The target is an ATPase from Flavobacteriaceae.

Target sequence: MESTDNSIVIQQIFDKPINIVWEAISNPKQMQQWFFEQIEDFKPEIGFKTSFVVTVEDRIYTHLWELTDVIPQKKIVYNWKYLEHQGNANVIFELFEVENKTKLVLTNLGLESFPNNIPEFTHQSCVDGWNYFIKNSLKNYLSQ

Starting minibinder: MLDAFEKGMSAQLSDFVRKFIFEMLMRKLYRVLEKFERNGGKMSEEDRKNFERILRELRQLLQ

Structure prediction before any mutation:
């Protein structure tokens, strides 16, 4: 059980109050803009399940999400897996008030459970993806 | 135009993530333009903001 730490922790401060950032990460119409446009249904409720397909060139990634914890305006926890591959991970969004702003902490655990011979599931690819989504895409979306 | 865009992509991103982001932005762009056509050549303020944000992100990928 002596695995290398393969977790990801990314944080970003947004110049918006918590209720605005919460809507961005829990409202499917907003998530479609900065996150995955394929998201059609999302409810921030424990036990909620949804699925959507992402294709990159000719590769297919069917996301299978189940929310395992939800605390309004504070926390969403995903069980995150793919139909086409073994394994599952946890993705945790946490919001903290910092004066008039919001700090979002993204934690991704369990990445080692995915196949280790697929370049798309490397630690660096996942870090790059989360950096794009949180520090670039969501930041641009919330900059109004 | 695509060749110039791909030359400007950040060297810090993995090849897969760069392709993922590019393809995602192009799909989002297509969706905004498709809605523009369905709406008779009109773009709501929300759609205009989305369009501008998508273009900004594409330019950032070129840098």
């Amino acid at each position: 059980m002596e695995s290398t730490d393969n977790s990801i922790v990314i944080q970003q401060i947004f110049d918006k109050p918590i209720n605005i950032v919460w809507e961005a990460i829990s409202n499917p119409k907003q998530m479609q803009q900065w996150f995955f446009e394929q998201i059609e249904d999302f409810k921030p409720e424990i036990g909620f399940k949804t699925s959507f397909v992402v294709t990159v060139e000719d590769r297919i990634y069917t996301h299978l999400w189940e929310l395992t914890d939800v605390i309004p305006q504070k926390k969403i926890v995903y069980n995150w897996k793919y139909l086409e591959h073994q394994g599952n991970a946890n993705v945790i969004f946490e919001l903290f008030e910092v004066e008039n702003k919001t700090k979002l902490v993204l934690t991704n655990l369990g990445l080692e459970s995915f196949p280790n011979n697929i370049p798309e599931f490397t630690h660096q690819s996942c870090v790059d993806g989360w950096n794009y989504f949180i520090k670039n895409s969501l930041k641009n979306y919330l900059s109004q | 135009m695509l060749d110039a865009f791909e030359k400007g992509m950040s060297a810090q991103l993995s090849d897969f993530v760069r392709k993922f982001i590019f393809e995602m932005l192009m799909r989002k762009l297509y969706r905004v333009l498709e809605k523009f056509e369905r709406n008779g050549g009109k773009m709501s303020e929300e759609d205009r903001k989305n369009f501008e944000r998508i273009l900004r992100e594409l330019r950032q990928l070129l840098q």

Every structure and binding outcome here is a computational prediction, and none comes from an assay.

The binder's Glu57, in helix 3, hydrogen-bonds to the target's Tyr132 and Asn140. Is lysine in place of Glu57 a good idea or a bad one for binding?

A bad idea: predicted affinity drops. Lysine only grazes the target's Asn136 and Asn140. Its side chain cannot accept hydrogen bonds as glutamate's does, which probably explains the loss. The starting design remains the incumbent, the best so far, on which each variant is built and against which it is judged.

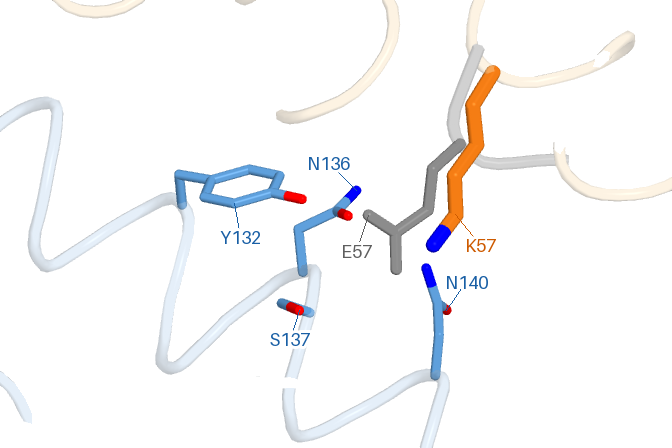
Lysine in place of Glu57 near the target's Tyr132 and Asn140, with the old side chain gray, the new one orange and target residues blue. Throughout, dashed lines are the polar contacts of just the one model drawn; the text goes by what most predictions agree on, which may be fewer bonds.

Suppose arginine goes in place of the binder's Leu25, a helix 2 residue that just brushes the target's Tyr132. Would that be an upgrade?

No, a large predicted downgrade. No reliable bound structure emerges, so there are no new contacts to read. Leucine may help hold the binder's own helices together, a job poorly suited to a charged side chain.

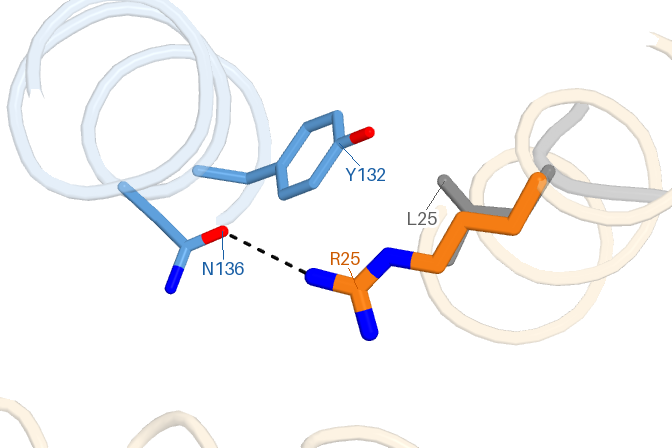
Arginine in place of Leu25, with the target's Tyr132 and Asn136.

Take lysine in place of the binder's Gln12, which grazes the target's Asp128 from helix 1, and valine in place of the hydrogen-bonding Glu57. Does this variant bind less well than the incumbent?

Yes, it is predicted to bind less well. Lys12 still only grazes Asp128, Val57 makes no lasting contact, and the binder shifts on the target. Losing glutamate's hydrogen bonds again is a plausible cause, though the two substitutions cannot be separated.

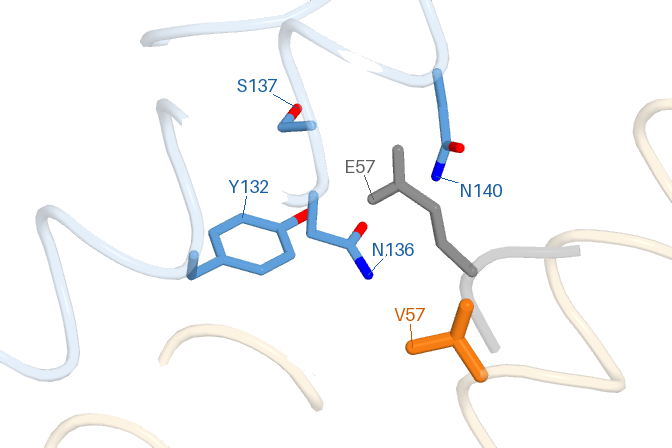
Valine in place of Glu57, with the target's Tyr132, Asn136 and Asn140.

The binder's Arg27, in helix 2, lies against the target's Glu37 and forms a salt bridge with it. What verdict does alanine in place of Arg27 earn?

Unfavorable: computed binding goes down. Alanine still touches Glu37 but has no charge to pair with it, so the salt bridge appears to be what matters.

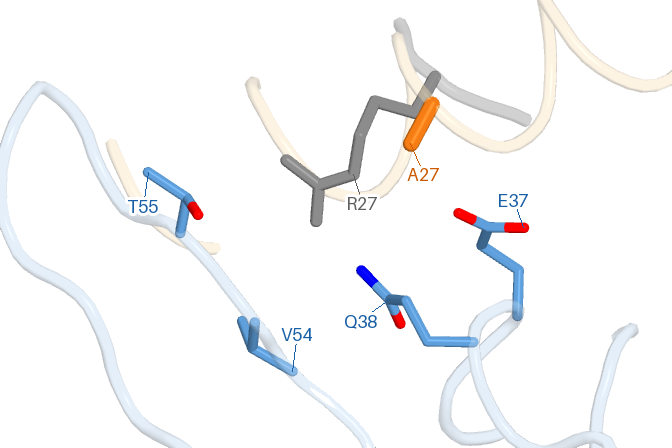
Alanine in place of Arg27, with the target's Glu37 and Gln38.

In helix 3, the binder's Asn50 hydrogen-bonds to the target's Gln33, and its Gln60 to the target's Asn136. Does threonine in place of Asn50, with glutamate in place of Gln60, sacrifice binding strength?

No, predicted strength is about preserved, and the incumbent stays. Glu60 keeps the bond to Asn136, while Thr50 merely skims the target's Gln33 and Gln144. The lost hydrogen bond seems to be worth little, unless the other substitution offsets it.

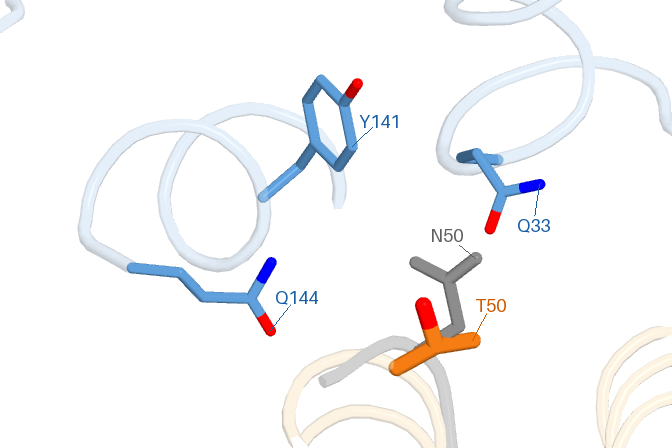
Threonine in place of Asn50, with the target's Gln33, Tyr141 and Gln144.

The binder's Ile21, in helix 2, rests on the target's Tyr132, and its Arg56, in helix 3, hardly reaches the target's Asn140. What is the outcome of arginine in place of Ile21 and alanine in place of Arg56?

A reduction in predicted binding. Arg21 still lies on Tyr132, but Ala56 has no stable contact, and the binder shifts, loosening its Val17 from the target's Ser125 and its Met24 from the target's Phe133. A charge may fit badly on this aromatic patch, although either substitution could be responsible.

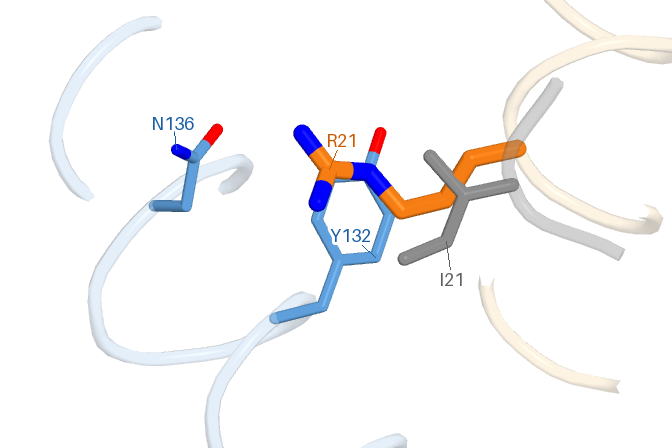
Arginine in place of Ile21, with the target's Tyr132 and Asn136.

The binder's Gln12 and Leu25 lightly touch the target's Asp128 and Tyr132, respectively. Good idea or bad: aspartate in place of Gln12 and lysine in place of Leu25?

Bad; modelled binding drops. Both new residues keep the same faint contacts, but the binder's Glu57 loses its hydrogen bond to Tyr132. Position 25 may again object to a charge, or Asp12 may be repelled by Asp128.

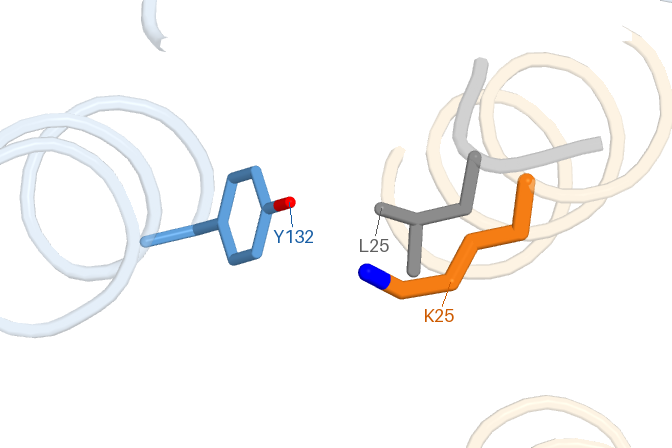
Lysine in place of Leu25, with the target's Tyr132.

The binder's Met9 and Ser10, in helix 1, make no lasting contact with the target. Would phenylalanine in place of each be an upgrade?

Yes, a predicted upgrade, and this variant becomes the incumbent. Phe9 lies against the target's Asn131, Tyr132 and Asn136, and Phe10 also meets Tyr132. Together the rings bring helix 1 into the interface, and covering more of the tyrosine probably outweighs a few contacts lost elsewhere.

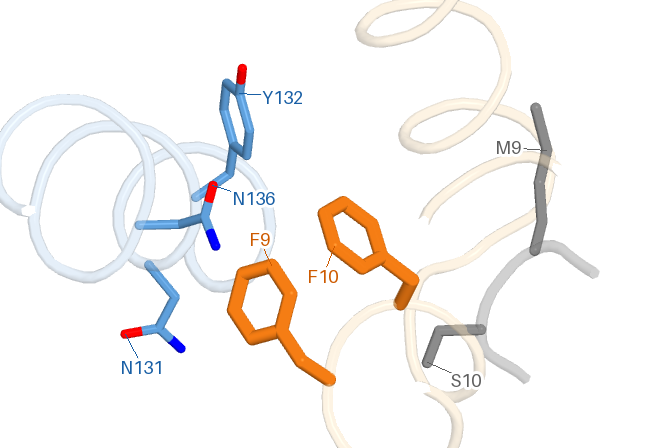
Phenylalanine in place of Met9 and Ser10, the old binder laid onto the new pose, with the target's Asn131, Tyr132 and Asn136.

The binder's Phe20, in helix 2, nestles against the target's Phe36, Val56 and Phe133. Does the variant with leucine in place of Phe20 bind less well than the incumbent?

Yes, less well, according to the prediction. Leucine keeps only Val56 and loses both target phenylalanines. Being hydrophobic is apparently not enough here: the site seems to need the reach and flat face of a ring.

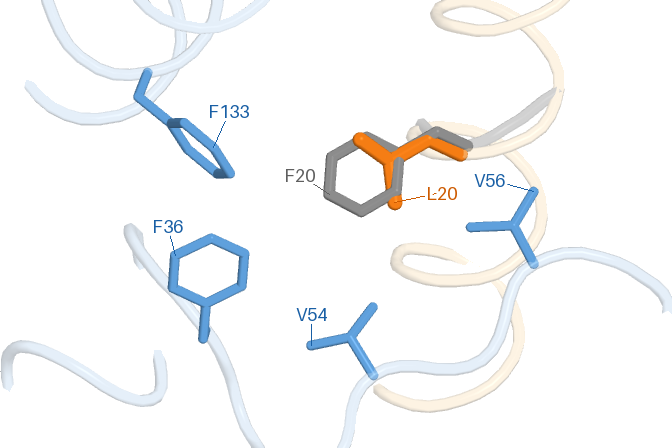
Leucine in place of Phe20, with the target's Phe36, Val54, Val56 and Phe133.

In the loop before helix 2, the binder's Leu13 sits on the target's Asp128, and Ser14 makes a backbone hydrogen bond to the same residue. What is the verdict on phenylalanine in place of Leu13 and threonine in place of Ser14?

Favorable: predicted binding goes up, and both are carried forward. Phe13 touches the target's Tyr132 as well as Asp128. Thr14 keeps the backbone bond, hydrogen-bonds to the target's Ser125 and leans on its Gln124. Each adds bulk while retaining the old contact, so either or both may contribute.

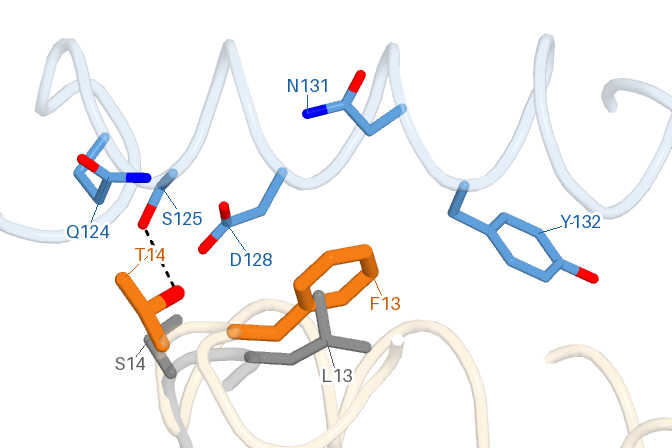
Phenylalanine in place of Leu13 and threonine in place of Ser14, with the target's Gln124, Ser125, Asp128 and Tyr132.

The binder's Lys42 sits in a loop and has no regular contact with the target. Does threonine in place of Lys42 sacrifice binding strength?

No, computed strength is essentially preserved. Threonine stays clear of the target too, which presumably explains the indifference. The incumbent keeps its lysine.

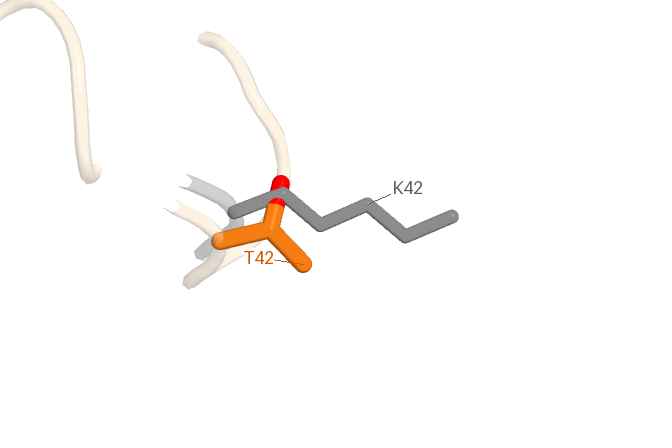
Threonine in place of Lys42, with no target residue close enough to be drawn.

The binder's Arg31, in helix 2, rests against the target's Glu37 without forming a salt bridge. What is the binding outcome of methionine in place of Arg31?

A predicted improvement, giving a new incumbent. Methionine keeps the contact, and the binder's Arg27 regains close packing against Glu37, which it had lost with the loop substitutions. Removing a neighboring positive charge may let Arg27 settle, though the contacts alone say little about the gain.

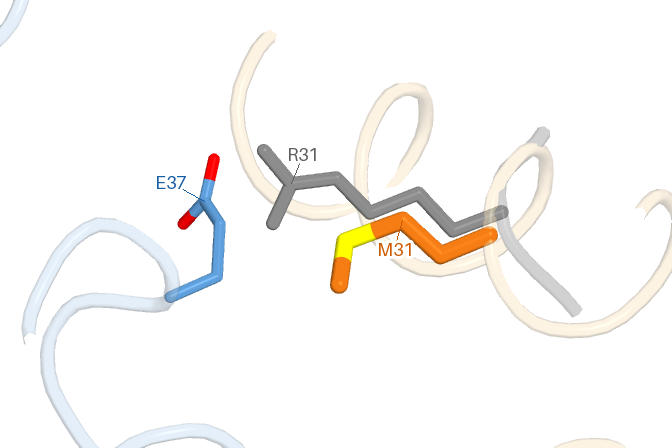
Methionine in place of Arg31, with the target's Glu37.

In helix 2, the binder's Phe16 touches the target's Val56, Tyr61, Pro119 and Glu120, while Lys28 lies on the target's Glu37 and hydrogen-bonds to the backbone of its Gln33 and Phe35. Is tyrosine in place of Phe16, with arginine in place of Lys28, a good idea?

No; expected affinity drops. Tyr16 loses Val56 and Tyr61, perhaps because its hydroxyl is hard to accommodate. Arg28 keeps the backbone bonds and gains a salt bridge with Glu37, but the binder's Arg27 no longer packs there. Either substitution could be at fault.

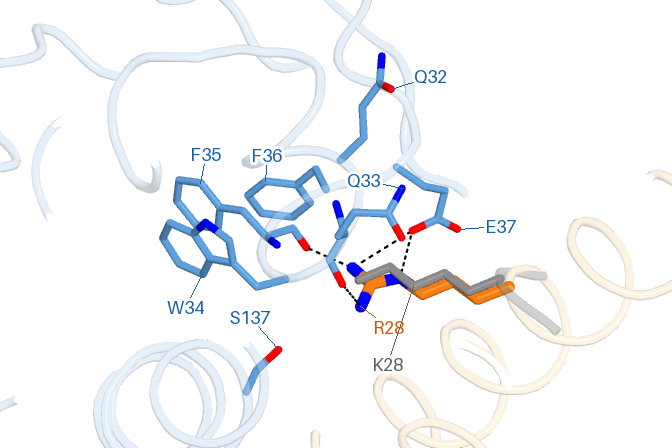
Arginine in place of Lys28, with the target's Gln33, Phe35 and Glu37.

Suppose glutamate goes in place of the binder's Leu2, a loop residue with no firm target contact, and asparagine in place of its Val17, which rests on the target's Ser125 and Asp128. Would that be an upgrade?

No, a large downgrade in modelled binding. Glu2 stays out of contact. Asn17 hydrogen-bonds to both Ser125 and Asp128, but the binder's Thr14 loses the target's Gln124 and Ser125, and its Phe16 loses the target's Tyr61. Position 17 is the likelier cause: new hydrogen bonds may not repay the cost of burying a polar group where valine fitted.

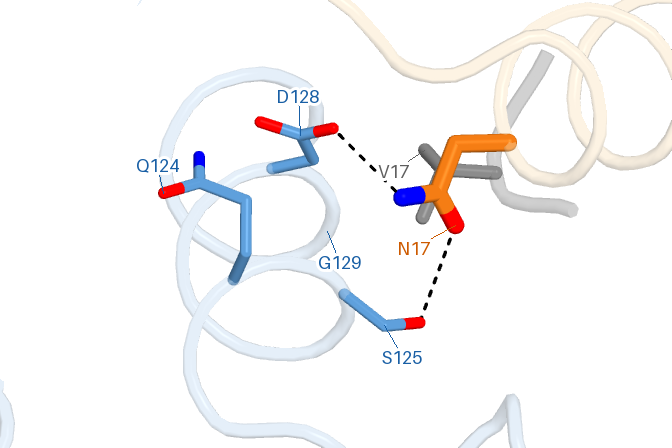
Asparagine in place of Val17, with the target's Gln124, Ser125 and Asp128.

The binder's Lys28 and Asn50 both hydrogen-bond to the target's Gln33. With arginine in place of Lys28 and alanine in place of Asn50, does the variant bind less well than the incumbent?

No, it is predicted to bind about as well, and the incumbent stays. Arg28 keeps the backbone bonds and both packs and forms a salt bridge with the target's Glu37, while the binder's Arg27 and Met31 lose their packing there. Ala50 scarcely touches Gln33, but the binder's Arg53 takes up a hydrogen bond to it. Gains and losses seem to cancel.

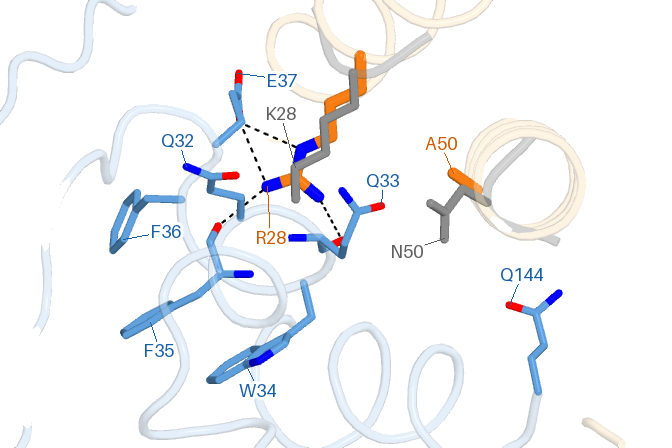
Arginine in place of Lys28 and alanine in place of Asn50, with the target's Gln33, Phe35, Glu37 and Gln144.

What verdict goes to arginine in place of the binder's Lys28 alone, where lysine holds the target's backbone and lies along its Glu37?

Unfavorable: predicted binding goes down. The backbone bonds survive and a salt bridge forms, but neither Arg28 nor the binder's Arg27 packs against Glu37, and the binder's Met24 slips off the target's Phe133. The broader arginine tip may disturb its neighbors. Ala50 apparently offsets that cost in the previous variant, though the contacts do not clearly show how.

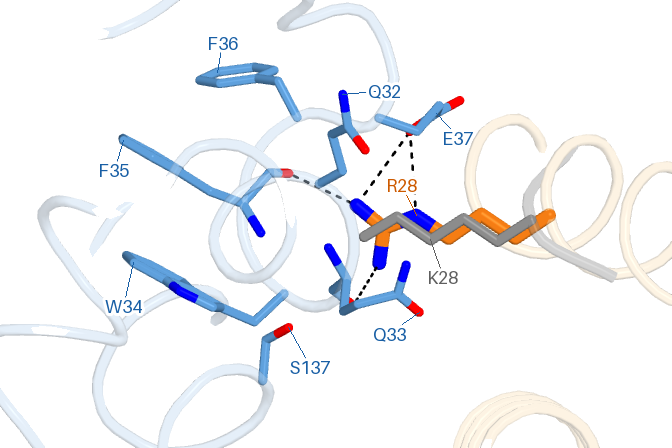
Arginine in place of Lys28 as a single substitution, with the target's Gln33, Phe35 and Glu37.

The binder's Phe10 leans on the target's Tyr132, and Lys28 engages the target's Gln33, Phe35 and Glu37. Does alanine in place of Phe10, with glutamine in place of Lys28, sacrifice binding strength?

Yes, a great deal of predicted strength is sacrificed. Ala10 has no lasting contact, and Gln28 keeps only the backbone bond to Gln33. Losing an aromatic contact and a well-placed positive charge probably weakens two separate sites, in unknown shares.

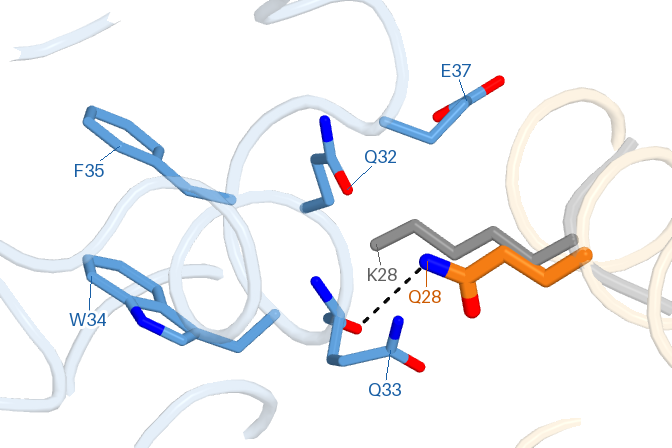
Glutamine in place of Lys28, with the target's Gln33, Phe35 and Glu37.

The binder's Met24, in helix 2, sits against the target's Tyr132 and Phe133, a turn away from the backbone-binding Lys28. What is the outcome of tyrosine in place of Met24 and aspartate in place of Lys28?

A large reduction in computed binding. Tyr24 leaves its old partners to touch the target's Phe36 and hydrogen-bond to its Gln38. Asp28 loses both backbone bonds and puts a negative charge beside the target's Glu37. That repulsion is a likely cause, though the tyrosine may add to it.

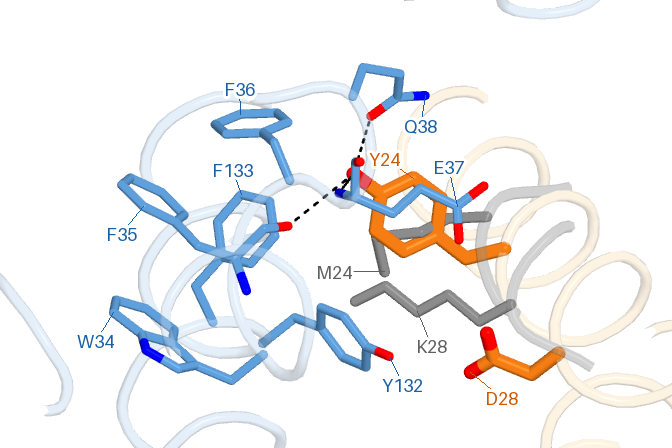
Tyrosine in place of Met24 and aspartate in place of Lys28, with the target's Phe36, Glu37, Gln38, Tyr132 and Phe133.

The best design overall carries phenylalanine in place of Met9, Ser10 and Leu13, threonine in place of Ser14, and methionine in place of Arg31. It is predicted to bind far better than the starting design, with a confidently modelled interface.

Final sequence: MLDAFEKGFFAQFTDFVRKFIFEMLMRKLYMVLEKFERNGGKMSEEDRKNFERILRELRQLLQ

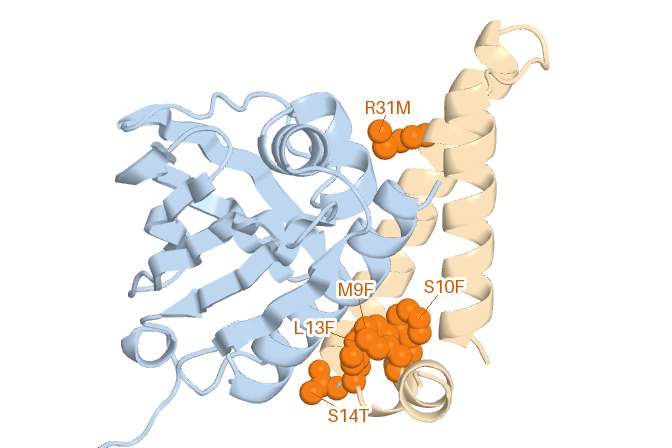
The whole final complex, with the target pale blue, the binder pale orange and the side chains that differ from the start as orange spheres.

So what does this target want from a binder?

The predictions favor hydrophobic cover around the target's Tyr132, supplied by the binder's phenylalanines at 9, 10 and 13 along with Ile21 and Met24. They favor a ring at binder position 20 to reach the target's Phe36 and Phe133. The best design also has Phe16 against the target's Val56 and Tyr61, and compact Thr14 and Val17 beside the target's Ser125 and Asp128.

Among polar contacts, they favor binder Arg27 paired with the target's Glu37 and uncharged Met31 nearby, binder Lys28 on the backbone of the target's Gln33 and Phe35, and binder Glu57 bonded to the target's Tyr132 and Asn140. Binder positions 42, 50 and 60 look more tolerant.

The predictions argue against shrinking the binder's Phe20, removing the charge of its Arg27, reversing that of its Glu57, or putting a positive charge at 25. From paired substitutions, and so less certainly, they also disfavor a polar residue at 17, a charge at 21 and an acid at 28. An extra salt bridge or hydrogen bond brings no predicted gain here when the packing around it suffers.